The surface covered by this nanobody is a mostly helical patch on an HSF-type DNA-binding domain-containing protein from Camelineae, where nonpolar side chains lie among acidic and basic ones. All structures here are modeled, so every effect on binding should be read as a prediction.

The target sequence, possibly one domain of the protein, is: MVHNFQRGLPSFYTRVYQIVDDPSLDSIVSWSGSNNGFIIWNVGEFCRKILPTSLEFGINFSKFYSRLSSHGFNRVKGPGKLQFQHEYFVRDRPELLRMMMAQVLTAKRNAKKAKAKARRDRVQVEGLLKHLQI

The starting nanobody is: QVQLVESGGGSAQPGGSLRLSCAVSGSLVIPRAIGWFRQAPGKQRELVARIRTKDGTINYADSVKGRFTISRDNGWNTVYLQSNSLKPEDSAVYYCNVRAWDLESDGIQDYWGQGTQVTVSS

The two are predicted to dock like this:
């Protein structure tokens, strides 16, 4: 299956925000103390109870982690901690997710330009090779 | 965009029960409240039950307190209304509602389902 990191991207971060902001899940996942990111307290329970709630999360934790990375989340290093942060993923500031949305759209546009350039370059090289084989 | 699909409506006798379900899907929105409204012929649409997503606070209309219970699954993919001790005055079209922050419009919006009919015989 070909994975397109941009497929489904607009839903991923809004679903993550919804899960992190849900106080009934705080024993599993919650906002960090500084409110600029979130902590997964119980990976086992997260995988059993939370990952299945959204297709955007992926089928396992490895996929979820990969999707966090592709959306620009960084892991906050520390022993015994599974903490992630992003400058626009902020408690009580859901409007900042518009900035993450803008970053995703910019990345999609840049990837489209790079793909189109590679296609044009390939066609040009193929044409030169055919000309030389006359 | 938000899609809401109600189910579980139908006919009941007085004192009976029905369980309504609302399947919730959407992208680019942050839900703030999810719940149920109802509208009887010739009346205005009224709140029945609502859950705020931030703190889980539940509000019921006085007319249904103690008889109706709102609930949801862990992912907020489905919201339920367990409607017990039904009365003829509970007959109405029941609508699922999501009040959400919409990232595209940068504002609070209300989204509505198509509704499901509940009829309690007199």
């Amino acid at each position: 299956m070909v994975h397109n990191f941009q497929r489904g991207l607009p839903s991923f971060y809004t679903r993550v925000y919804q899960i992190v902001d849900d106080p009934s899940l705080d024993s599993i996942v919650s906002w960090s103390g500084s409110n600029n990111g979130f902590i997964i307290w119980n990976v086992g329970e997260f995988c059993r109870k939370i990952l299945p709630t959204s297709l955007e999360f992926g089928i396992n934790f490895s996929k979820f982690y990969s999707r966090l990375s592709s959306h620009g989340f960084n892991r906050v290093k520390g022993p015994g901690k599974l903490q992630f942060q992003h400058e626009y993923f902020v408690r009580d500031r859901p409007e900042l997710l518009r900035m993450m949305m803008a970053q995703v759209l910019t990345a999609k546009r840049n990837a489209k330009k790079a793909k189109a350039k590679a296609r044009r370059d390939r066609v040009q090289v193929e044409g030169l090779l055919k000309h030389l084989q006359i | 965009q938000v899609q809401l699909v109600e189910s579980g409506g139908g006919s009941a006798q007085p004192g009976g029960s029905l369980r309504l379900s609302c399947a919730v899907s959407g992208s680019l929105v942050i839900p703030r409240a999810i719940g149920w409204f109802r509208q009887a012929p010739g009346k205005q649409r009224e709140l029945v039950a609502r859950i705020r997503t931030k703190d889980g606070t539940i509000n019921y209309a006085d007319s249904v307190k103690g008889r109706f219970t709102i609930s949801r699954d862990n992912g907020w993919n489905t919201v339920y209304l367990q409607s017990n001790s039904l009365k003829p005055e509970d007959s109405a079209v029941y609508y699922c509602n999501v009040r959400a922050w919409d990232l595209e419009s940068d504002g609070i919006q209300d989204y509505w389902g198509q509704g499901t009919q509940v009829t309690v015989s007199s």

Numbering is sequential along each chain, without an antibody scheme. The target presents one helical stretch from Tyr13 to Asp21, a loop carrying Asp22 and Ser24, and another helical stretch from Pro94 to Met101, preceded by Asp92. The binder meets them with all three CDR loops and part of its framework. Each variant is made from the current lead, initially the starting design, and compared with it.

The predicted effect of K54Y on affinity is strongly detrimental. In the binder's CDR2, Lys54 forms a salt bridge with the target's Asp92. Tyrosine cannot supply that positive charge, which may be why the variant has no dependable modeled pose.

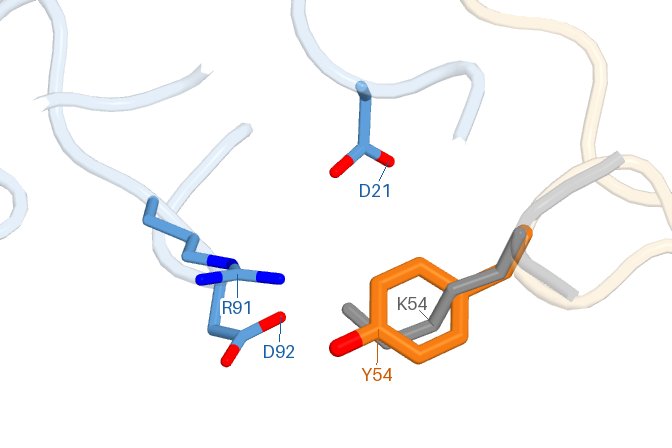
K54Y, laid onto the earlier pose near target Asp21, Arg91 and Asp92, with the old side chain gray, the new one orange and target residues blue. Here and below, any dashes link polar atoms that lie close in one sampled model; a bond that most other predictions lack is treated as absent in the text.

The E104D variant is predicted to bind the target far worse. Glu104, in the binder's CDR3, hydrogen bonds to the target's Arg98 through its backbone. Aspartate keeps both backbone and charge, yet the docking becomes uncertain, a result the contacts do not explain.

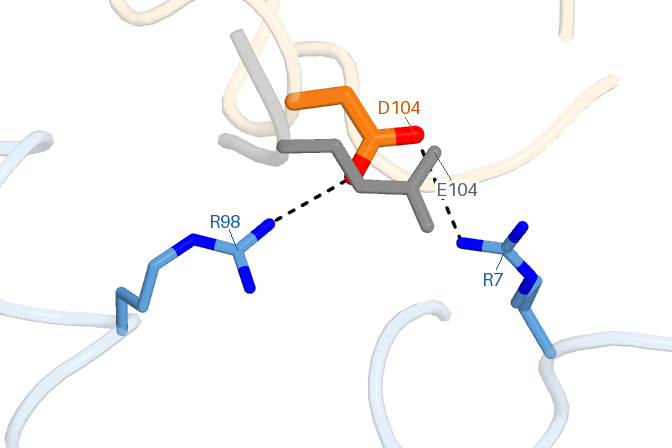
E104D with target Arg7 and Arg98.

By the model's reckoning, I30R gives a much weaker binder than the current lead. Ile30 of CDR1 rests against the target's Thr14, Tyr17 and Leu97. Arginine would bring a long, charged side chain into this largely nonpolar site, a plausible reason why no reliable arrangement emerges.

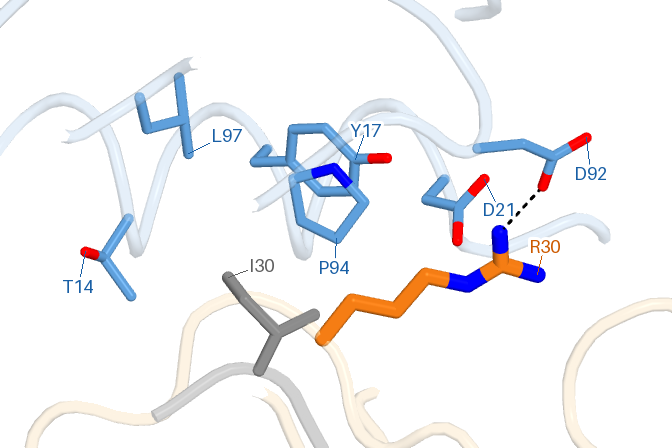
I30R with target Thr14, Tyr17, Asp21, Asp92, Pro94 and Leu97.

Predicted binding after I30W deteriorates sharply, again without a trustworthy pose. Tryptophan is hydrophobic, but its broad, rigid ring system may not fit where isoleucine meets the target's Thr14, Tyr17 and Leu97. Size and shape appear to matter here along with polarity.

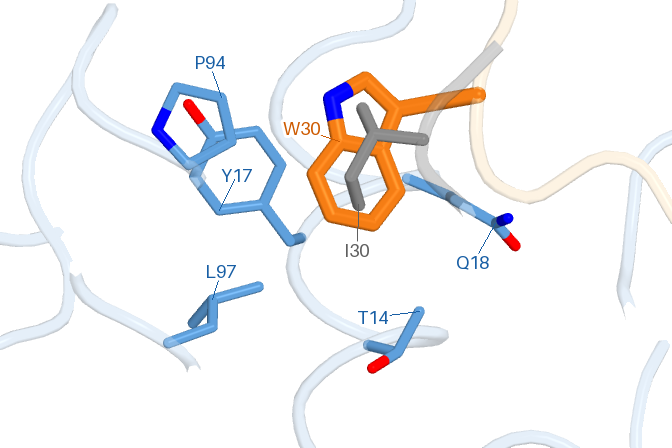
I30W with target Thr14, Tyr17, Gln18, Pro94 and Leu97.

For S27L, the expected effect on affinity is very unfavorable. The binder's Ser27, in CDR1, only grazes the target's Ser11, and with leucine the model cannot place the nanobody securely. So faint an original contact offers little explanation for so large a loss.

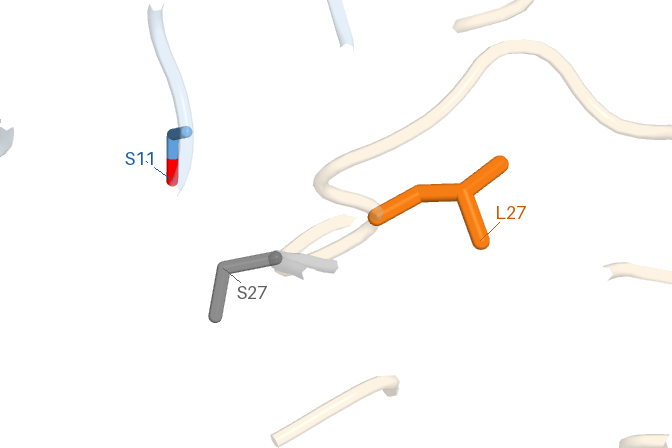
S27L, laid onto the earlier pose, with target Ser11.

The E104K variant is computed to bind far less well, and its position on the target is unresolved. Lysine reverses the charge of a binder residue whose backbone bonds to the target's Arg98. Repulsion could contribute, but aspartate also fares badly, so charge alone cannot account for this position's preference.

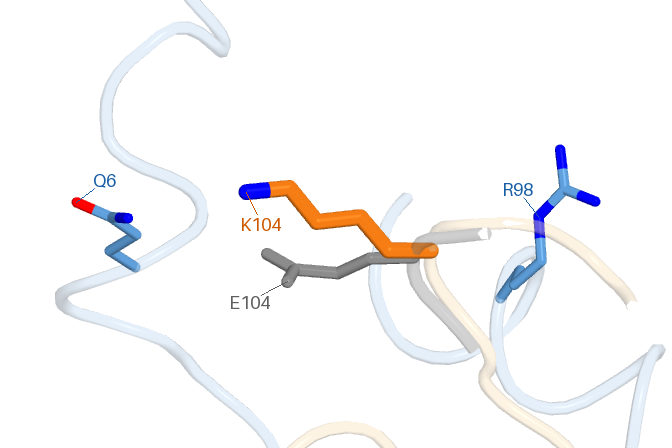
E104K with target Gln6 and Arg98.

The model rates T53S a much weaker binder than the current lead. The binder's Thr53, in CDR2, lightly brushes the target's Asp21 and Pro23. Serine removes only a methyl group, yet no convincing pose remains. The missing branch might help shape the loop, though the contacts give no evidence for this.

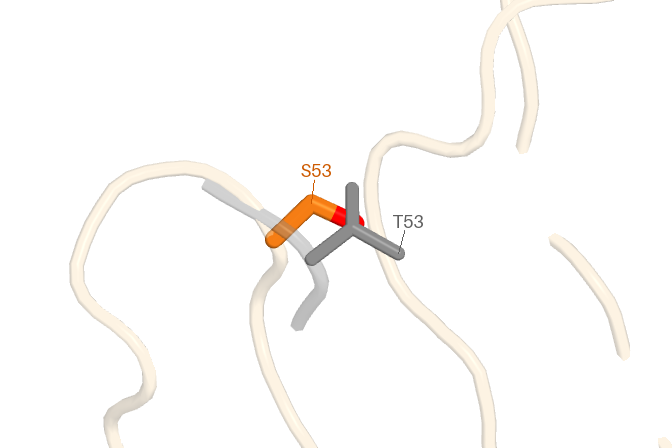
T53S, with no target residue near enough to be drawn.

Modeled binding falls steeply after D106W. Asp106 of CDR3 lies against the target's Arg98, placing a negative group near a positive one. Tryptophan removes that complementarity and adds considerable bulk, either of which could explain why the complex is no longer well defined.

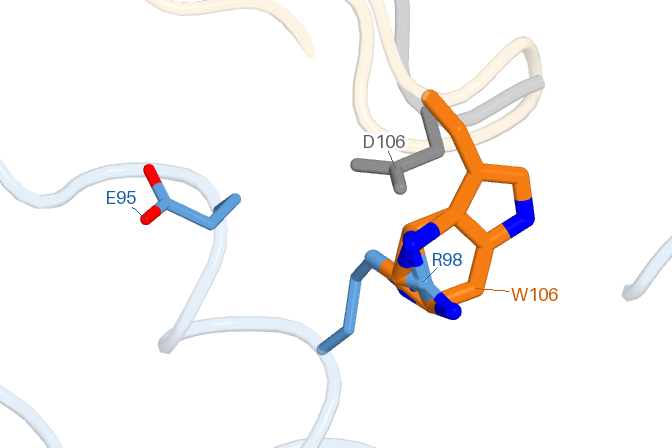
D106W with target Glu95 and Arg98.

Little effect on affinity is expected from G26L. The binder's Gly26 in CDR1 makes only glancing contact with the target's Ser11, and leucine finds no lasting partner. Nearby, the binder's Leu28 loses its packing against the target's Met101, without evident cost. The replacement is not carried forward.

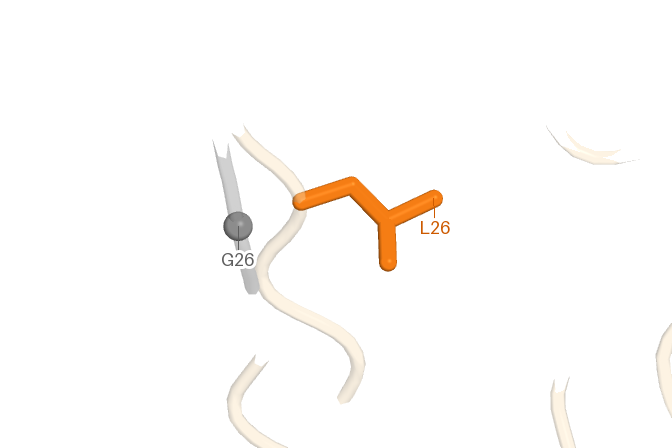
G26L, with no target residue within drawing range.

The L103E variant is predicted to bind the target much more poorly. Leu103 of CDR3 packs against the target's Leu97 and Arg98, and its backbone hydrogen bonds to Arg98. Although glutamate might seem a natural partner for arginine, no reliable pose results. The site probably needs a hydrocarbon surface, and shielding a carboxylate from water is costly.

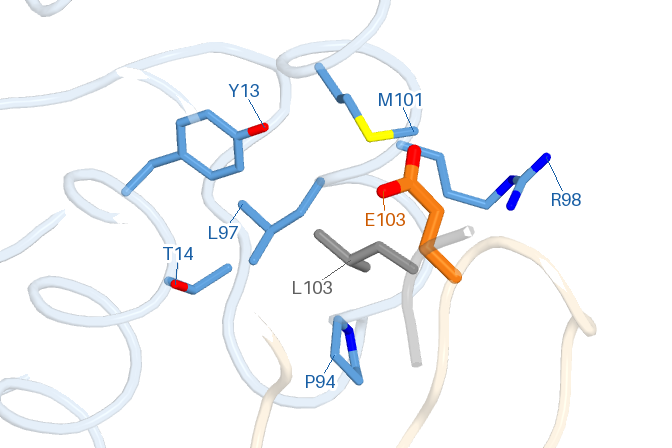
L103E, laid onto the earlier pose, with target Tyr13, Thr14, Pro94, Leu97, Arg98 and Met101.

By the model's estimate, K54E/S105P is far weaker than the current lead, with no settled docking. Glutamate puts a negative charge where the binder's Lys54 pairs with the target's Asp92. Proline constrains CDR3 where Ser105 just reaches the target's Arg98. The charge reversal is a reasonable suspect given K54Y, but the two effects cannot be separated.

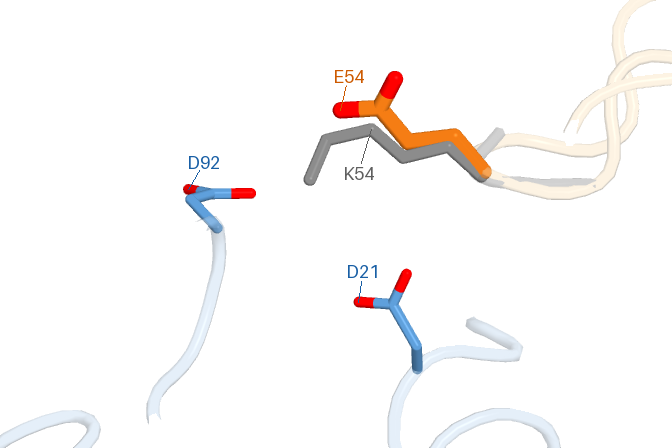
K54E, laid onto the earlier pose, with target Asp21 and Asp92.

Computed binding after I30S/E104S declines greatly, and the pose is indeterminate. Serine at binder position 30 offers little of isoleucine's surface to the target's Thr14, Tyr17 and Leu97, while serine at 104 shortens and neutralizes the residue whose backbone bonds to Arg98. Both positions are sensitive to single replacements, so either could be responsible.

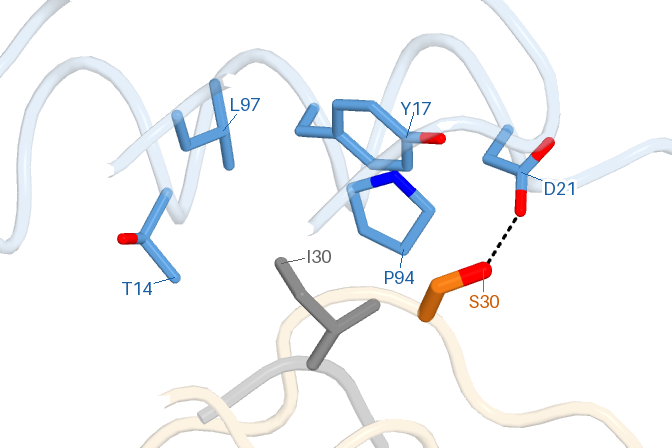
I30S with target Thr14, Tyr17, Asp21, Pro94 and Leu97.

The predicted effect of L103V on affinity is detrimental, though less severe than that of L103E. Valine retains nonpolar character but is shorter and branches closer to the backbone, so it may fall short of the target's Leu97 and Arg98. The pose is too uncertain to confirm this, and the starting design remains the current lead.

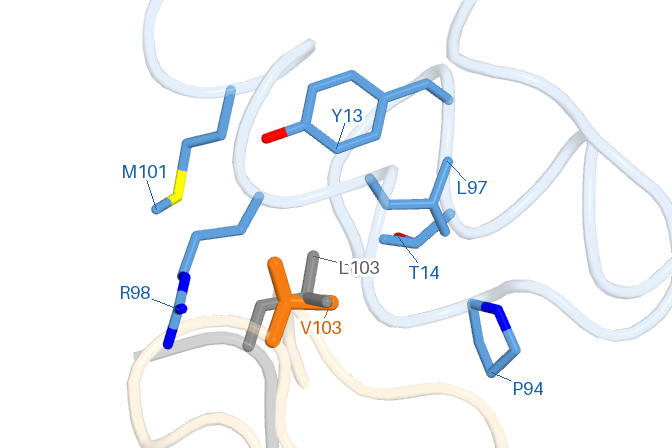
L103V with target Tyr13, Thr14, Pro94, Leu97, Arg98 and Met101.

The P31T variant is predicted to bind the target far better. Pro31 of CDR1 packs against the target's Gln18, whereas Thr31 engages it through a backbone hydrogen bond. Proline lacks an amide hydrogen and restricts the chain, so its removal plausibly allows this bond to form. The binder's framework Trp76 also gains packing against the target's Asp22. This variant becomes the current lead.

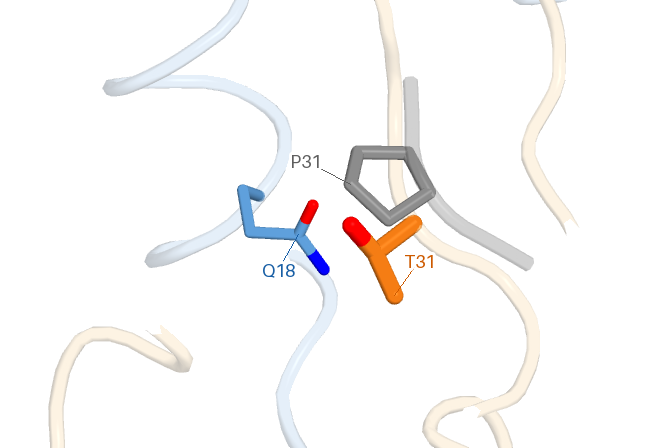
P31T with target Gln18.

By the model's reckoning, adding S105E gives about as good a binder as the current lead. Ser105 in CDR3 is at the fringe of the target's Arg98, and glutamate makes no persistent contact with the target. An opposite charge nearby seems to offer little unless the groups actually meet. Serine is retained.

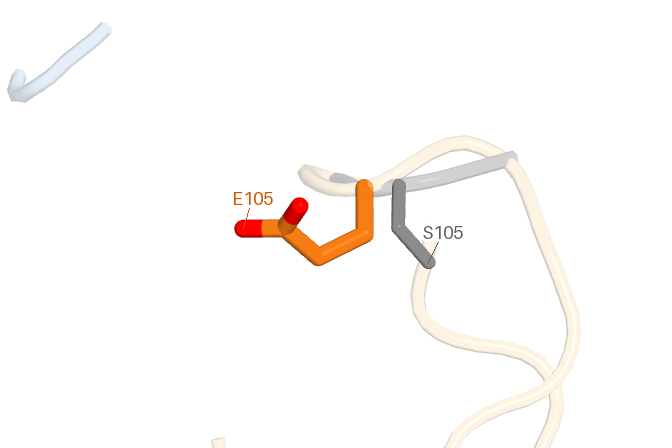
S105E, with no target residue close enough to be shown.

Predicted binding after L28F remains comparable. In the current lead, Leu28 of CDR1 packs against the target's Met101, and phenylalanine extends this contact to Pro10 and Tyr13. The site evidently has room for an aromatic ring, but the wider contact brings no clear benefit, and leucine stays.

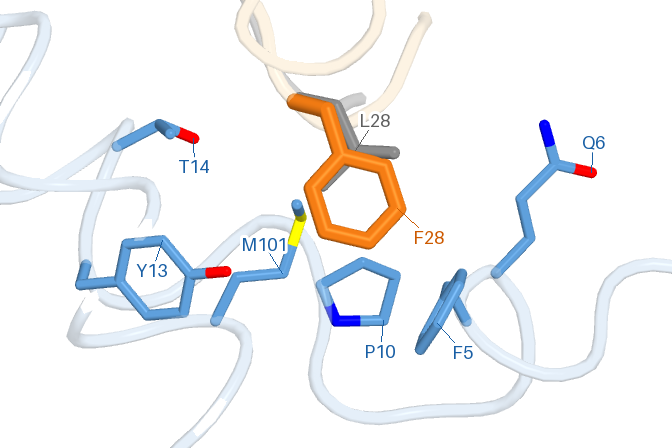
L28F with target Phe5, Gln6, Pro10, Tyr13, Thr14 and Met101.

The expected effect of T31L/K54R on affinity is beneficial. The binder's Leu31 keeps the backbone hydrogen bond to the target's Gln18 and adds packing against it. In the current lead, Lys54 bridges to the target's Asp21 and Asp92 but lies near the like-charged Arg91. Arginine preserves those salt bridges without that close approach. Meanwhile, the binder's Trp76 loses its packing on the target's Gln18 and Asp22. Better packing or better charge placement could underlie the gain, and neither replacement can be credited alone. Both enter the current lead.

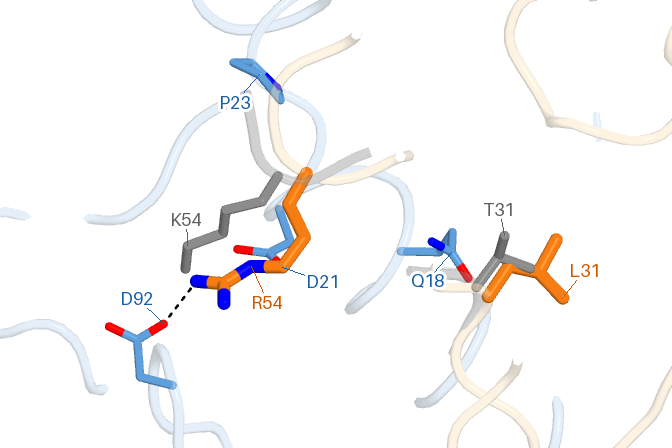
T31L/K54R with target Gln18, Asp21, Pro23 and Asp92.

The W101Y variant is computed to bind the target better. Trp101 of CDR3 lies against the target's Pro94, Glu95 and Arg98, while the smaller tyrosine keeps Pro94 and Glu95 and gives up Arg98. Elsewhere, the binder's framework Asn77 gains a hydrogen bond to the target's Arg15. The smaller ring may let the nanobody seat more favorably, though that link is an inference. The replacement is kept.

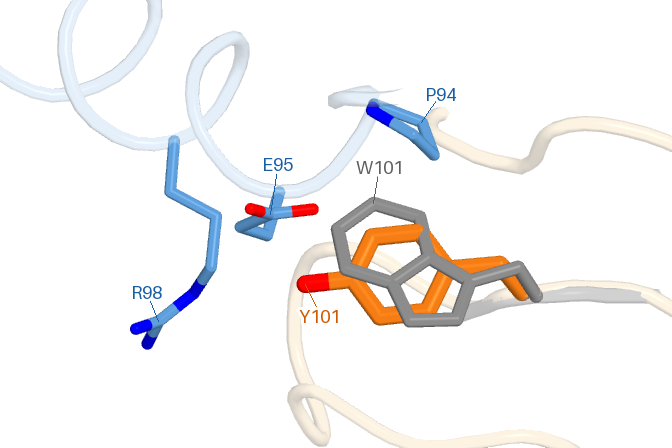
W101Y with target Pro94, Glu95 and Arg98.

The best design overall is therefore P31L/K54R/W101Y relative to the start. It is predicted to bind far better than the starting nanobody, and its interface is modeled with confidence.

Its sequence is: QVQLVESGGGSAQPGGSLRLSCAVSGSLVILRAIGWFRQAPGKQRELVARIRTRDGTINYADSVKGRFTISRDNGWNTVYLQSNSLKPEDSAVYYCNVRAYDLESDGIQDYWGQGTQVTVSS

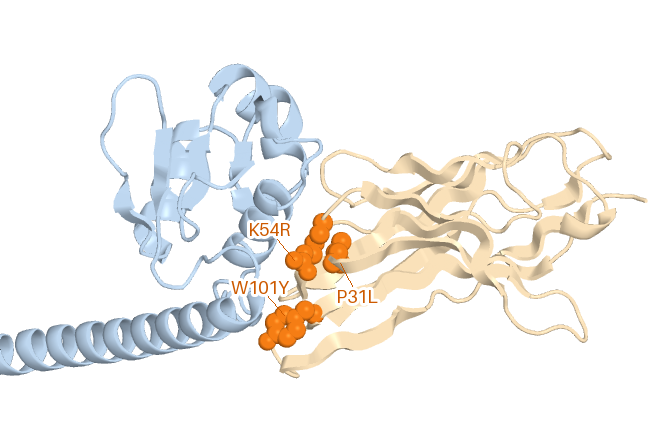
The final complex, with the target pale blue, the binder pale orange and side chains that differ from the start shown as orange spheres.

For this target, the predictions favor medium-sized aliphatic side chains at the center of the interface: binder Ile30 against the target's Thr14, Tyr17 and Leu97, and binder Leu103 against Thr14, Leu97 and Arg98. Binder position 31 is best served by a non-proline residue whose backbone can bond to the target's Gln18. Tyrosine is preferred to tryptophan at 101, facing the target's Pro94 and Glu95, while position 28 accepts leucine or phenylalanine beside the target's Met101.

Around this center, the predictions favor complementary charges. In the final model, the binder's Arg32, Arg54 and framework Arg72 pair with the target's Asp21, Asp92 and Asp22 respectively, and the binder's Asp106 pairs with Arg98. The pairings at 32 and 72 are untested by replacement.

The changes to avoid, by these predictions, are charge or excess bulk at binder position 30, charge or shortening at 103, loss of the positive charge at 54, and a large aromatic at 106. The binder's Ser27, Thr53 and Glu104 are also best left in place, since even slight or backbone-only contact does not make a position free to vary.